# Mutations in a nanobody against Gar1

Target, the H/ACA RNA-protein complex protein Gar1 from Methanomassiliicoccales: MPYGLVVLVEYLGVVETVSGEGRFVVKAESTPNVNDQIFNEKGTTIGIVKRIFGPVEGPYVTVSSQNGPVSGDLIGKKVFFRGESKHGKDKRRH

Starting nanobody: QVQLVESGGGMVQPGGSLRLSCAASGFTLSSYDMAWVRRAPGKGPEWVSTIWYDNGATYYADSVKGRFTISRDNAKNTLYLQMNSLKPEDTALYYCARDDPNKGRVLVDILAYWGQGTQVTVSS

The predicted pose of the binder on its target:
């Protein structure tokens, strides 16, 4: 992680369900914000949080893929998000 | 107008079963994520179950897994909650709720539309 622009990634949870419409649902261990970016284990952005439902401590999180249909191979994979709500905006500018 | 009408509540002994119904009008039920939420006496809303409109996948609170089943009948535009092996802790006012895709989401407390609720009382 390059320092100077702090990008903190946090474990979100495991993908539980995938749809053919480019969406998937994560059983989360943390609560993201709507529109947070979702990353795979390699740090690649794979989607954006659209909905959060279920219990406050361990919600289900619906993610919309950036690139259309999502492979069933994603089921069981760990996914991540940025944990800091003010990430990258500490200073202007960029 | 969007309306949700819950029914099927009542008094039942521990170990009993009830089936709740939620008749939806003013929208196509299968086009939205639908949920059951309950409110026990003196407590805030607790999410119970959701059926995802996209592929019909179902999700449950840990406290009800294996005992409750959410389902829908798209021809009748009706959502159901089958409740088995009921416990006193399941006593609550049960609401059918529709998620609003146009609103920001915070867990159970921002579901867009709620019915009036149906009371479930589990006591010996």
């Amino acid at each position: 992680m390059p320092y100077g622009l702090v990008v903190l990634v946090e474990y979100l949870g495991v993908v539980e369900t995938v749809s053919g419409e480019g969406r998937f649902v994560v059983k989360a261990e943390s609560t993201p914000n709507v529109n947070d970016q979702i990353f795979n284990e390699k740090g690649t952005t794979i989607g954006i949080v659209k909905r959060i439902f279920g219990p406050v401590e361990g919600p289900y999180v619906t993610v919309s893929s950036q690139n259309g249909p999502v492979s069933g191979d994603l089921i069981g994979k760990k996914v991540f998000f940025r944990g800091e709500s003010k990430h990258g905006k500490d200073k202007r500018r960029h | 107008q969007v309306q949700l009408v819950e029914s099927g509540g009542g008094m039942v002994q521990p170990g009993g079963s009830l089936r709740l119904s939620c008749a939806a009008s003013g929208f196509t039920l299968s086009s939205y994520d639908m949920a059951w939420v309950r409110r026990a006496p003196g407590k805030g809303p607790e999410w119970v179950s959701t059926i995802w409109y996209d592929n019909g996948a179902t999700y449950y609170a840990d406290s009800v897994k294996g005992r409750f089943t959410i389902s829908r009948d798209n021809a009748k535009n009706t959502l159901y909650l089958q409740m088995n092996s009921l416990k006193p802790e399941d006593t609550a006012l049960y609401y059918c709720a529709r998620d609003d895709p146009n609103k920001g989401r915070v867990l159970v407390d921002i579901l867009a539309y709620w019915g009036q609720g149906t009371q479930v009382t589990v006591s010996s």

The site on Gar1 spanned strands carrying R23, V25, R51, I52, F53 and T62, loops carrying E21, N33, V34 and G54 to V56, and the helical residue R93. Numbering is sequential along each chain, with no antibody scheme. Every structure and binding effect described here was computed, not measured.

## W52->F

W52->F, in CDR2, was predicted to be advantageous and gave the first working design. The starting nanobody could not be placed reliably on Gar1, whereas the new F52 rested against target R51 and F53. The smaller ring may have fitted where tryptophan could not.

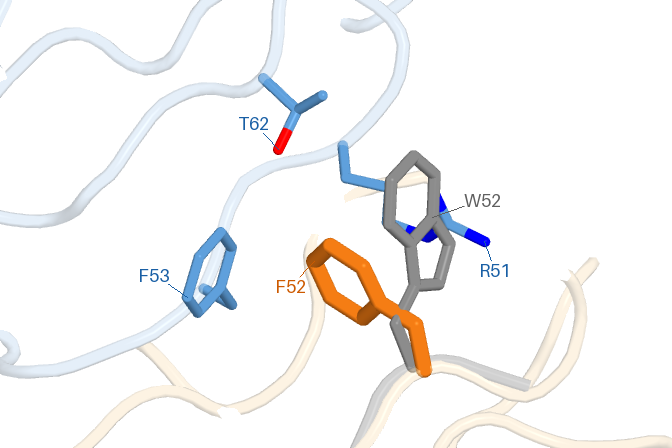
W52->F near target R51, F53 and T62, with the old binder laid onto the new pose, the old side chain gray, the new one orange and target residues blue. In every panel, a dashed line is a polar contact in that particular model; a bond that most other predictions lack is treated as absent in the text.

## L107->K

The CDR3 mutation L107->K was predicted to be damaging. Leucine had only grazed target G54, yet with lysine the nanobody had no reliable pose. A positive charge may be unwelcome at this arginine-rich site. Leucine stayed.

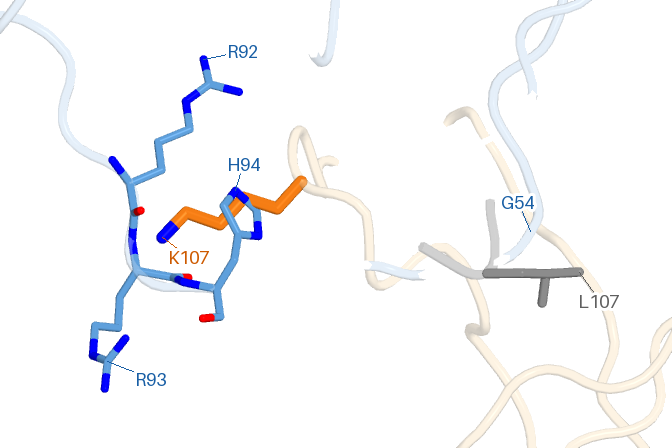
L107->K laid onto the earlier design's pose, with target G54, R92, R93 and H94.

## N55->D

N55->D, in CDR2, was predicted to be helpful and was kept. Asparagine had brushed target R23, and aspartate made a salt bridge with it, apparently outweighing the like charge of nearby target E21. Binder D109 also gained contact with target V56, while binder T50 left target F53.

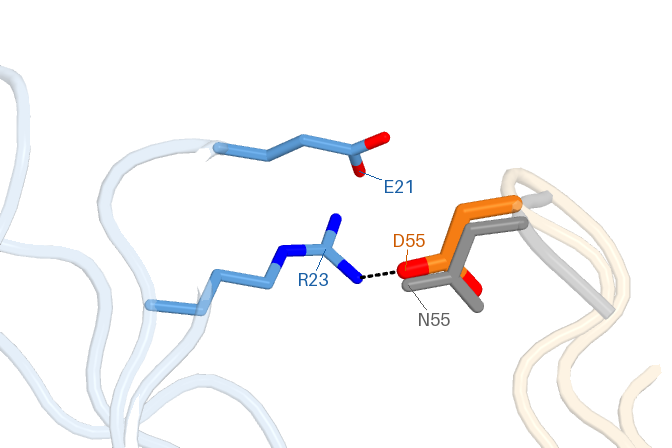
N55->D beside target E21 and R23.

## K103->T

In CDR3, K103->T was predicted to be tolerated, with no clear gain, and was not adopted. Both side chains only skimmed target V34, suggesting a peripheral position. New packing of binder R105 on target I52 and binder L107 on target G54 brought no evident benefit.

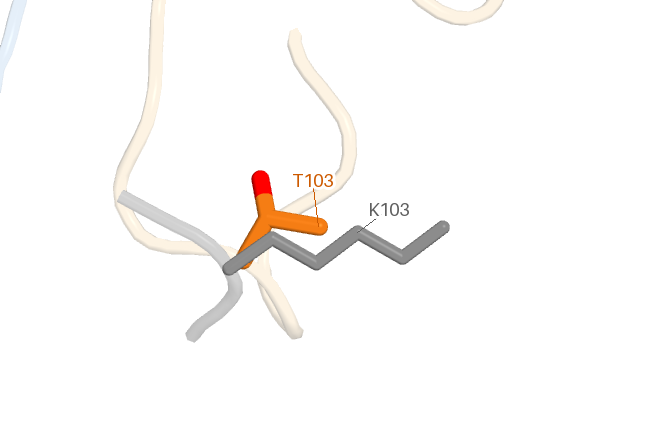
K103->T, with no target residue near enough to draw.

## P101->D/V106->G

With P101->D/V106->G in CDR3, the nanobody was expected to be a stronger binder, and it became the working design. Position 101 had no steady target contact before or after. G106 gave up valine's packing on target F53 but kept the backbone hydrogen bond to target I52.

Binder V108 added a backbone bond to target G54, and binder T50 returned to target F53. Binder D54 lost a salt bridge to target R23, and binder D55 no longer lay near target E21. Glycine may have helped the two backbones pair, but neither mutation was tested alone.

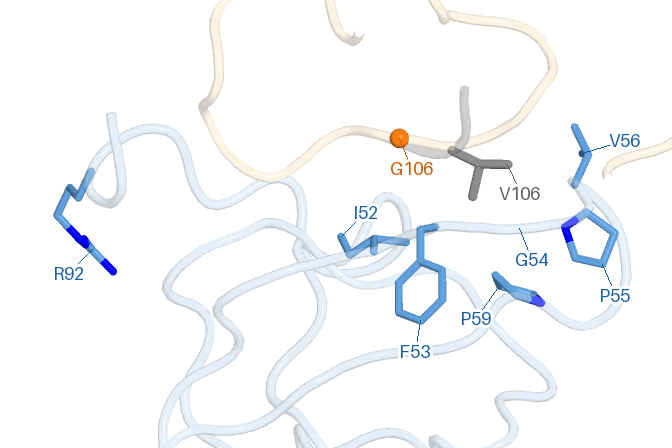
V106->G among target I52, F53, G54, P55 and V56.

## Y53->N

Y53->N, in CDR2, was predicted to be harmless but no improvement, so tyrosine remained. Asparagine turned a marginal contact with target R51 into a hydrogen bond, and binder D54 regained its bridge to target R23. Such polar contacts may only repay the cost of displacing water.

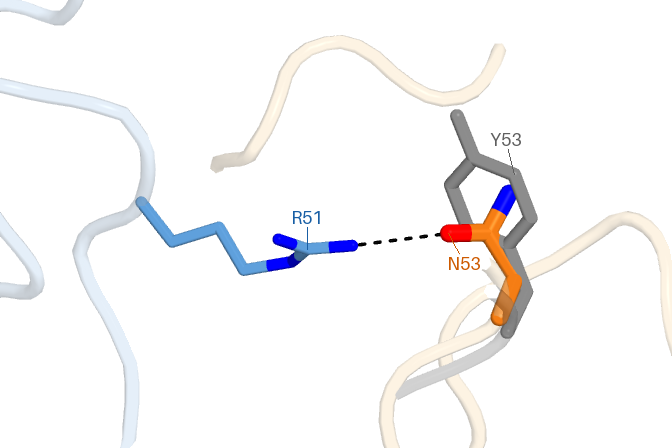
Y53->N next to target R51.

## G106->P

G106->P was predicted to be harmful and was dropped. Glycine's backbone hydrogen bond to target I52 gave way to faint contacts with target I52, P55, V56 and P59, and binder T50 came off target F53. Proline lacks an amide hydrogen and restricts the backbone, and either property could have disturbed the pairing with Gar1's strand.

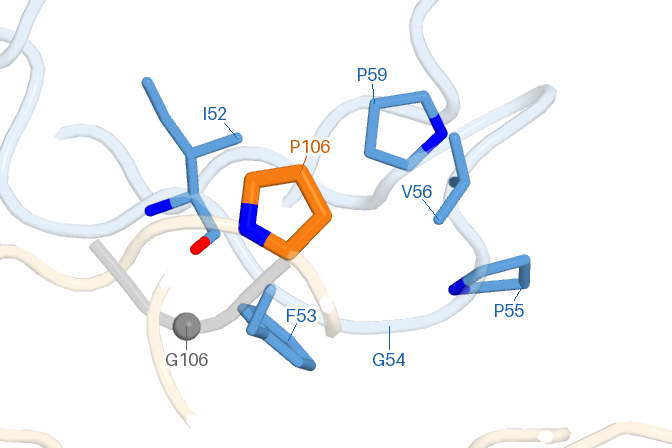
G106->P with target I52 through V56 and P59.

## G106->L

G106->L was predicted to be neutral, and the working design kept glycine. Leucine preserved the backbone bond to target I52, added one to target G54 and lay against target F53. In exchange, binder V108 lost its bond to target G54 and binder T50 its packing on target F53. The position evidently had room for a large side chain.

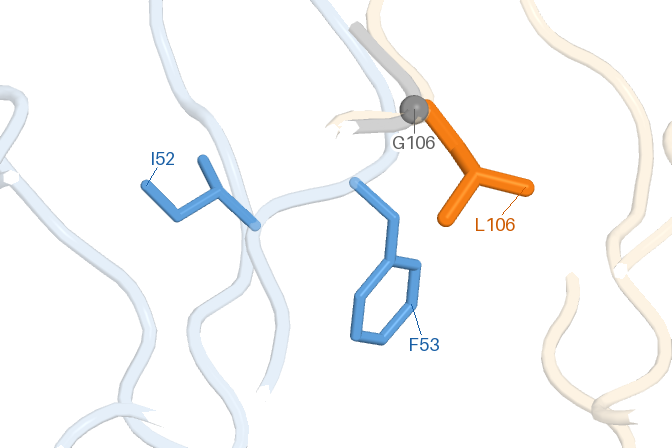
G106->L beside target I52 and F53.

## D33->E/D54->Q

The design carrying D33->E/D54->Q was expected to be a weaker binder and was set aside. In CDR1, E33 retained aspartate's packing and salt bridge with target R51. In CDR2, Q54 lost the bridge to that arginine and merely brushed target R23, while binder D55 lost its bridge to R23.

Binder D99 and D101 formed new bridges to target R51 without rescuing the design. Losing the CDR2 charge pairs is a plausible cause, though the longer side chain at 33 may have contributed.

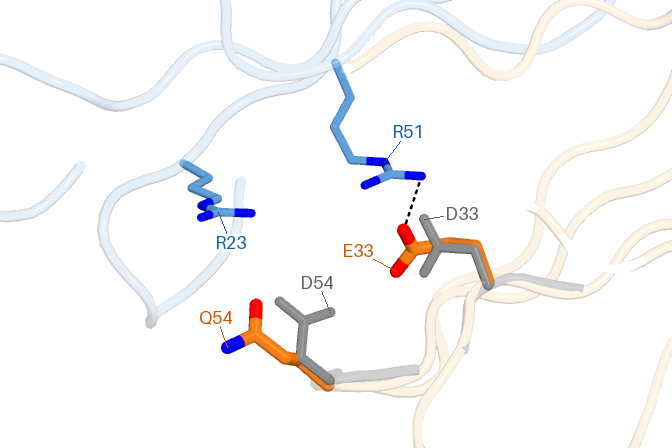
D33->E/D54->Q with target R23 and R51, the old binder laid onto the new pose.

## G106->P/L107->Q

G106->P/L107->Q was predicted to be severely damaging and was discarded. P106 leaned on target F53 but lacked the backbone bond to target I52. Leucine at 107 had packed against both residues, whereas glutamine met target V56 instead.

Binder G104 and V108 also lost their backbone bonds to target I52 and G54, respectively, and binder D109 left target V56. Proline alone had cost less, suggesting that the hydrophobic L107 helped seat CDR3.

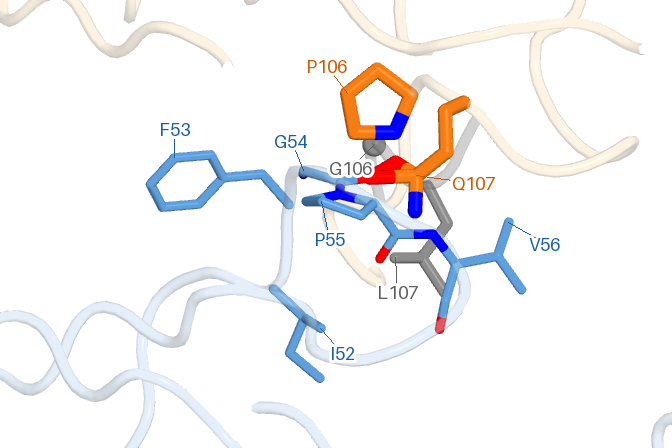
G106->P/L107->Q along target I52 through V56, the old binder laid onto the new pose.

## F52->Y

F52->Y was predicted to be very harmful, so phenylalanine stayed. Tyrosine kept the packing on target R51 and F53 and added packing and a hydrogen bond with target T62. Binder D54 bridged to target R23, and binder D55 came near the like charge of target E21.

These contacts do not explain so large a penalty. Since tryptophan had also fared worse than phenylalanine, the spot may suit only a compact, wholly nonpolar ring.

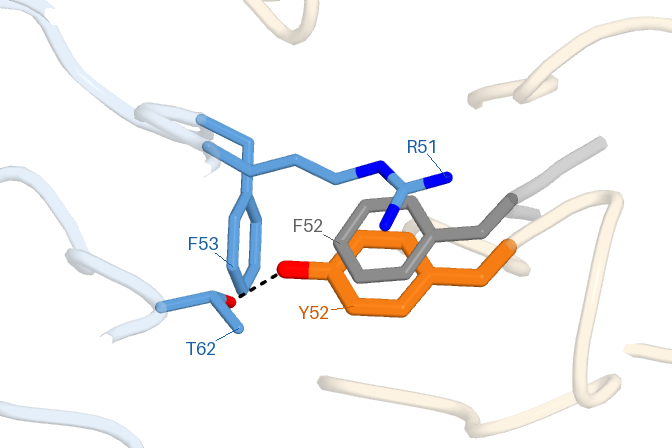
F52->Y among target R51, F53 and T62.

## I110->D

I110->D, in CDR3, was predicted to be advantageous and entered the working design. Neither residue touched the target consistently, and the only new contact was a bridge from binder D54 to target R23, which had also appeared in poorer designs. The contacts leave the gain unexplained, although extra negative charge may have complemented Gar1's arginines.

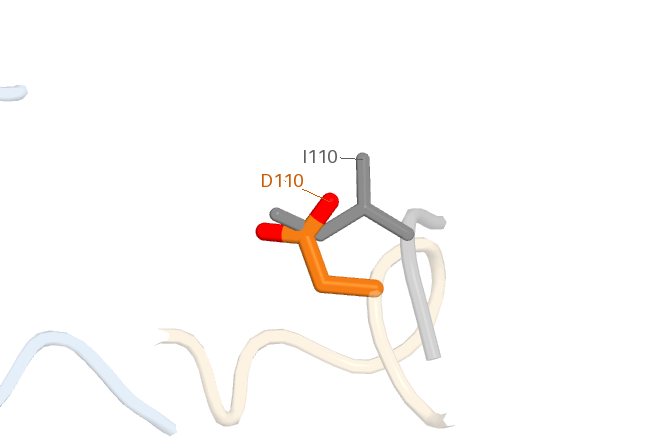
I110->D, with no target residue within drawing range.

## Y53->F/R105->Y

Together, Y53->F/R105->Y were predicted to be helpful, and both were carried forward. Binder position 53 still only grazed target R51. In CDR3, arginine had made glancing contacts with target V34 and I52. Y105 instead nestled against target N33, V34, I52 and R93, hydrogen bonding to N33 and the backbone of V34.

Binder F52 also reached target T62, while binder D54 lost its bridge to target R23. The contacts point to Y105 as the likelier contributor, but no design isolated it.

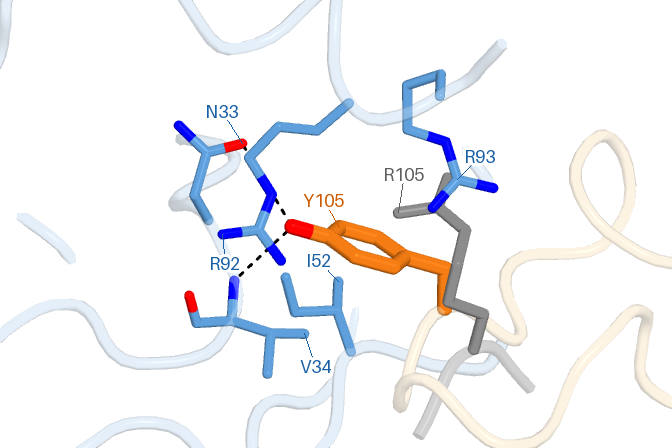
R105->Y with target N33, V34, I52, R92 and R93.

## Y105->W/D110->N

Y105->W/D110->N was expected to give a weaker binder and was not kept. Tryptophan still covered target N33, V34 and I52, and traded target R93 for R92, but lost both of tyrosine's hydrogen bonds. Binder D110 had by now formed a salt bridge with target R93, whereas the uncharged N110 only skimmed target R92. Either loss could account for the result.

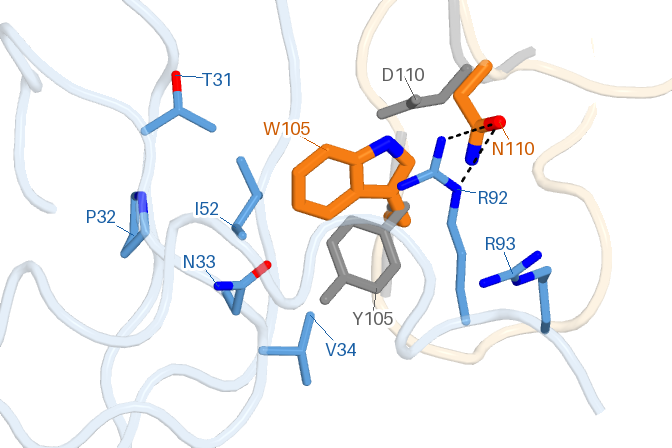
Y105->W/D110->N near target N33, V34, I52, R92 and R93.

## Y59->L

The CDR2 mutation Y59->L was predicted to be damaging, and tyrosine was retained. Both residues packed against target V25 and F53, and binder D54 regained its bridge to target R23, so the contacts offer no clear reason. A broad aromatic ring may cover this hydrophobic patch better than leucine does.

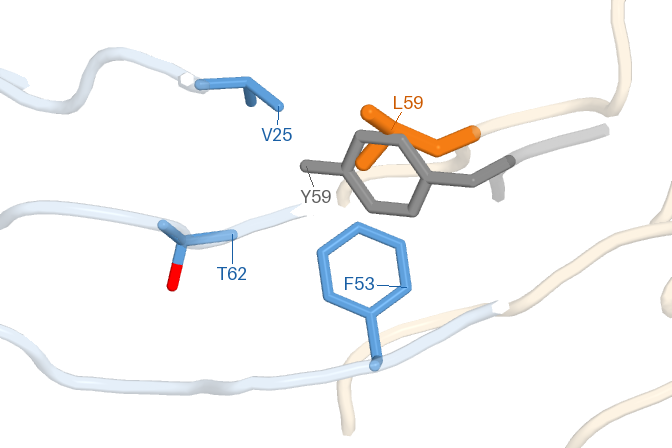
Y59->L beside target V25, F53 and T62.

## G106->M/D109->N

G106->M/D109->N was predicted to be tolerated, with no net change, and was not adopted. Methionine kept the backbone bond to target I52, lost the one glycine now made to target G54, and rested on target F53. N109 gave up aspartate's contact with target V56.

Binder T50 and L107 lost packing on target F53 and P59, respectively. Meanwhile binder D54 bridged to target R23, and binder D62 escaped the like charge of target E16. These shifts may have cancelled out.

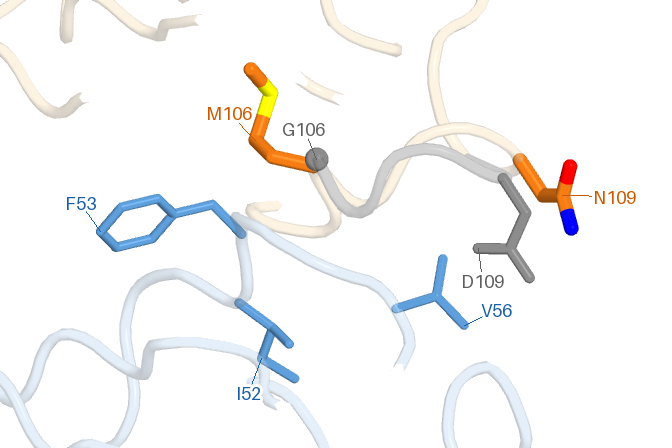
G106->M/D109->N with target I52, F53 and V56.

## The final design

The best design combined W52->F/Y53->F/N55->D/P101->D/R105->Y/V106->G/I110->D. It had a confidently modelled interface and was expected to be a far stronger binder than the start.

Final nanobody: QVQLVESGGGMVQPGGSLRLSCAASGFTLSSYDMAWVRRAPGKGPEWVSTIFFDDGATYYADSVKGRFTISRDNAKNTLYLQMNSLKPEDTALYYCARDDDNKGYGLVDDLAYWGQGTQVTVSS

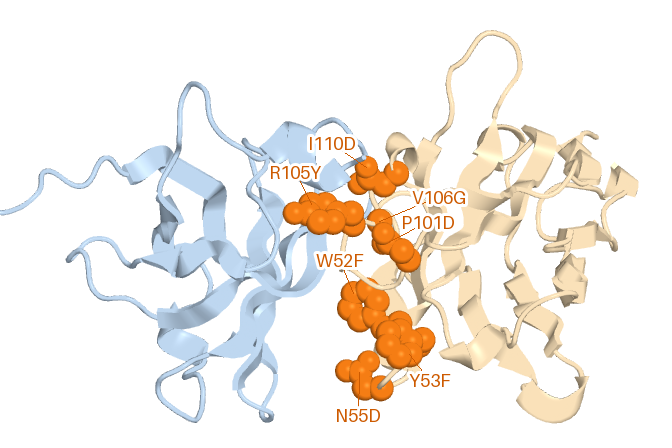
The whole final complex, with Gar1 pale blue, the nanobody pale orange and side chains that differ from the start as orange spheres.

## What Gar1 wants from a binder

The predictions favored a hydrophobic cluster around target F53, built from binder F52, Y59 and L107 with T50 and framework W47. Phenylalanine was preferred to tryptophan or tyrosine at 52, and tyrosine to leucine at 59.

They also favored a CDR3 backbone paired with target I52 and G54, through binder G104 and residues 106 to 108. Position 106 accepted glycine, leucine or methionine. Within this stretch, binder Y105 supplied both a ring and hydrogen bonds for target N33 and V34.

Around that core, the favored design set acids against arginines: binder D33 and D54 at target R51, binder D55 at target R23, and binder D110 at target R93. Binder positions 53 and 103 appeared permissive.

The predictions argued against proline at 106, lysine or glutamine at 107, and the paired mutations that neutralized D54 or D110. An added hydrogen bond or salt bridge did not by itself ensure better predicted binding.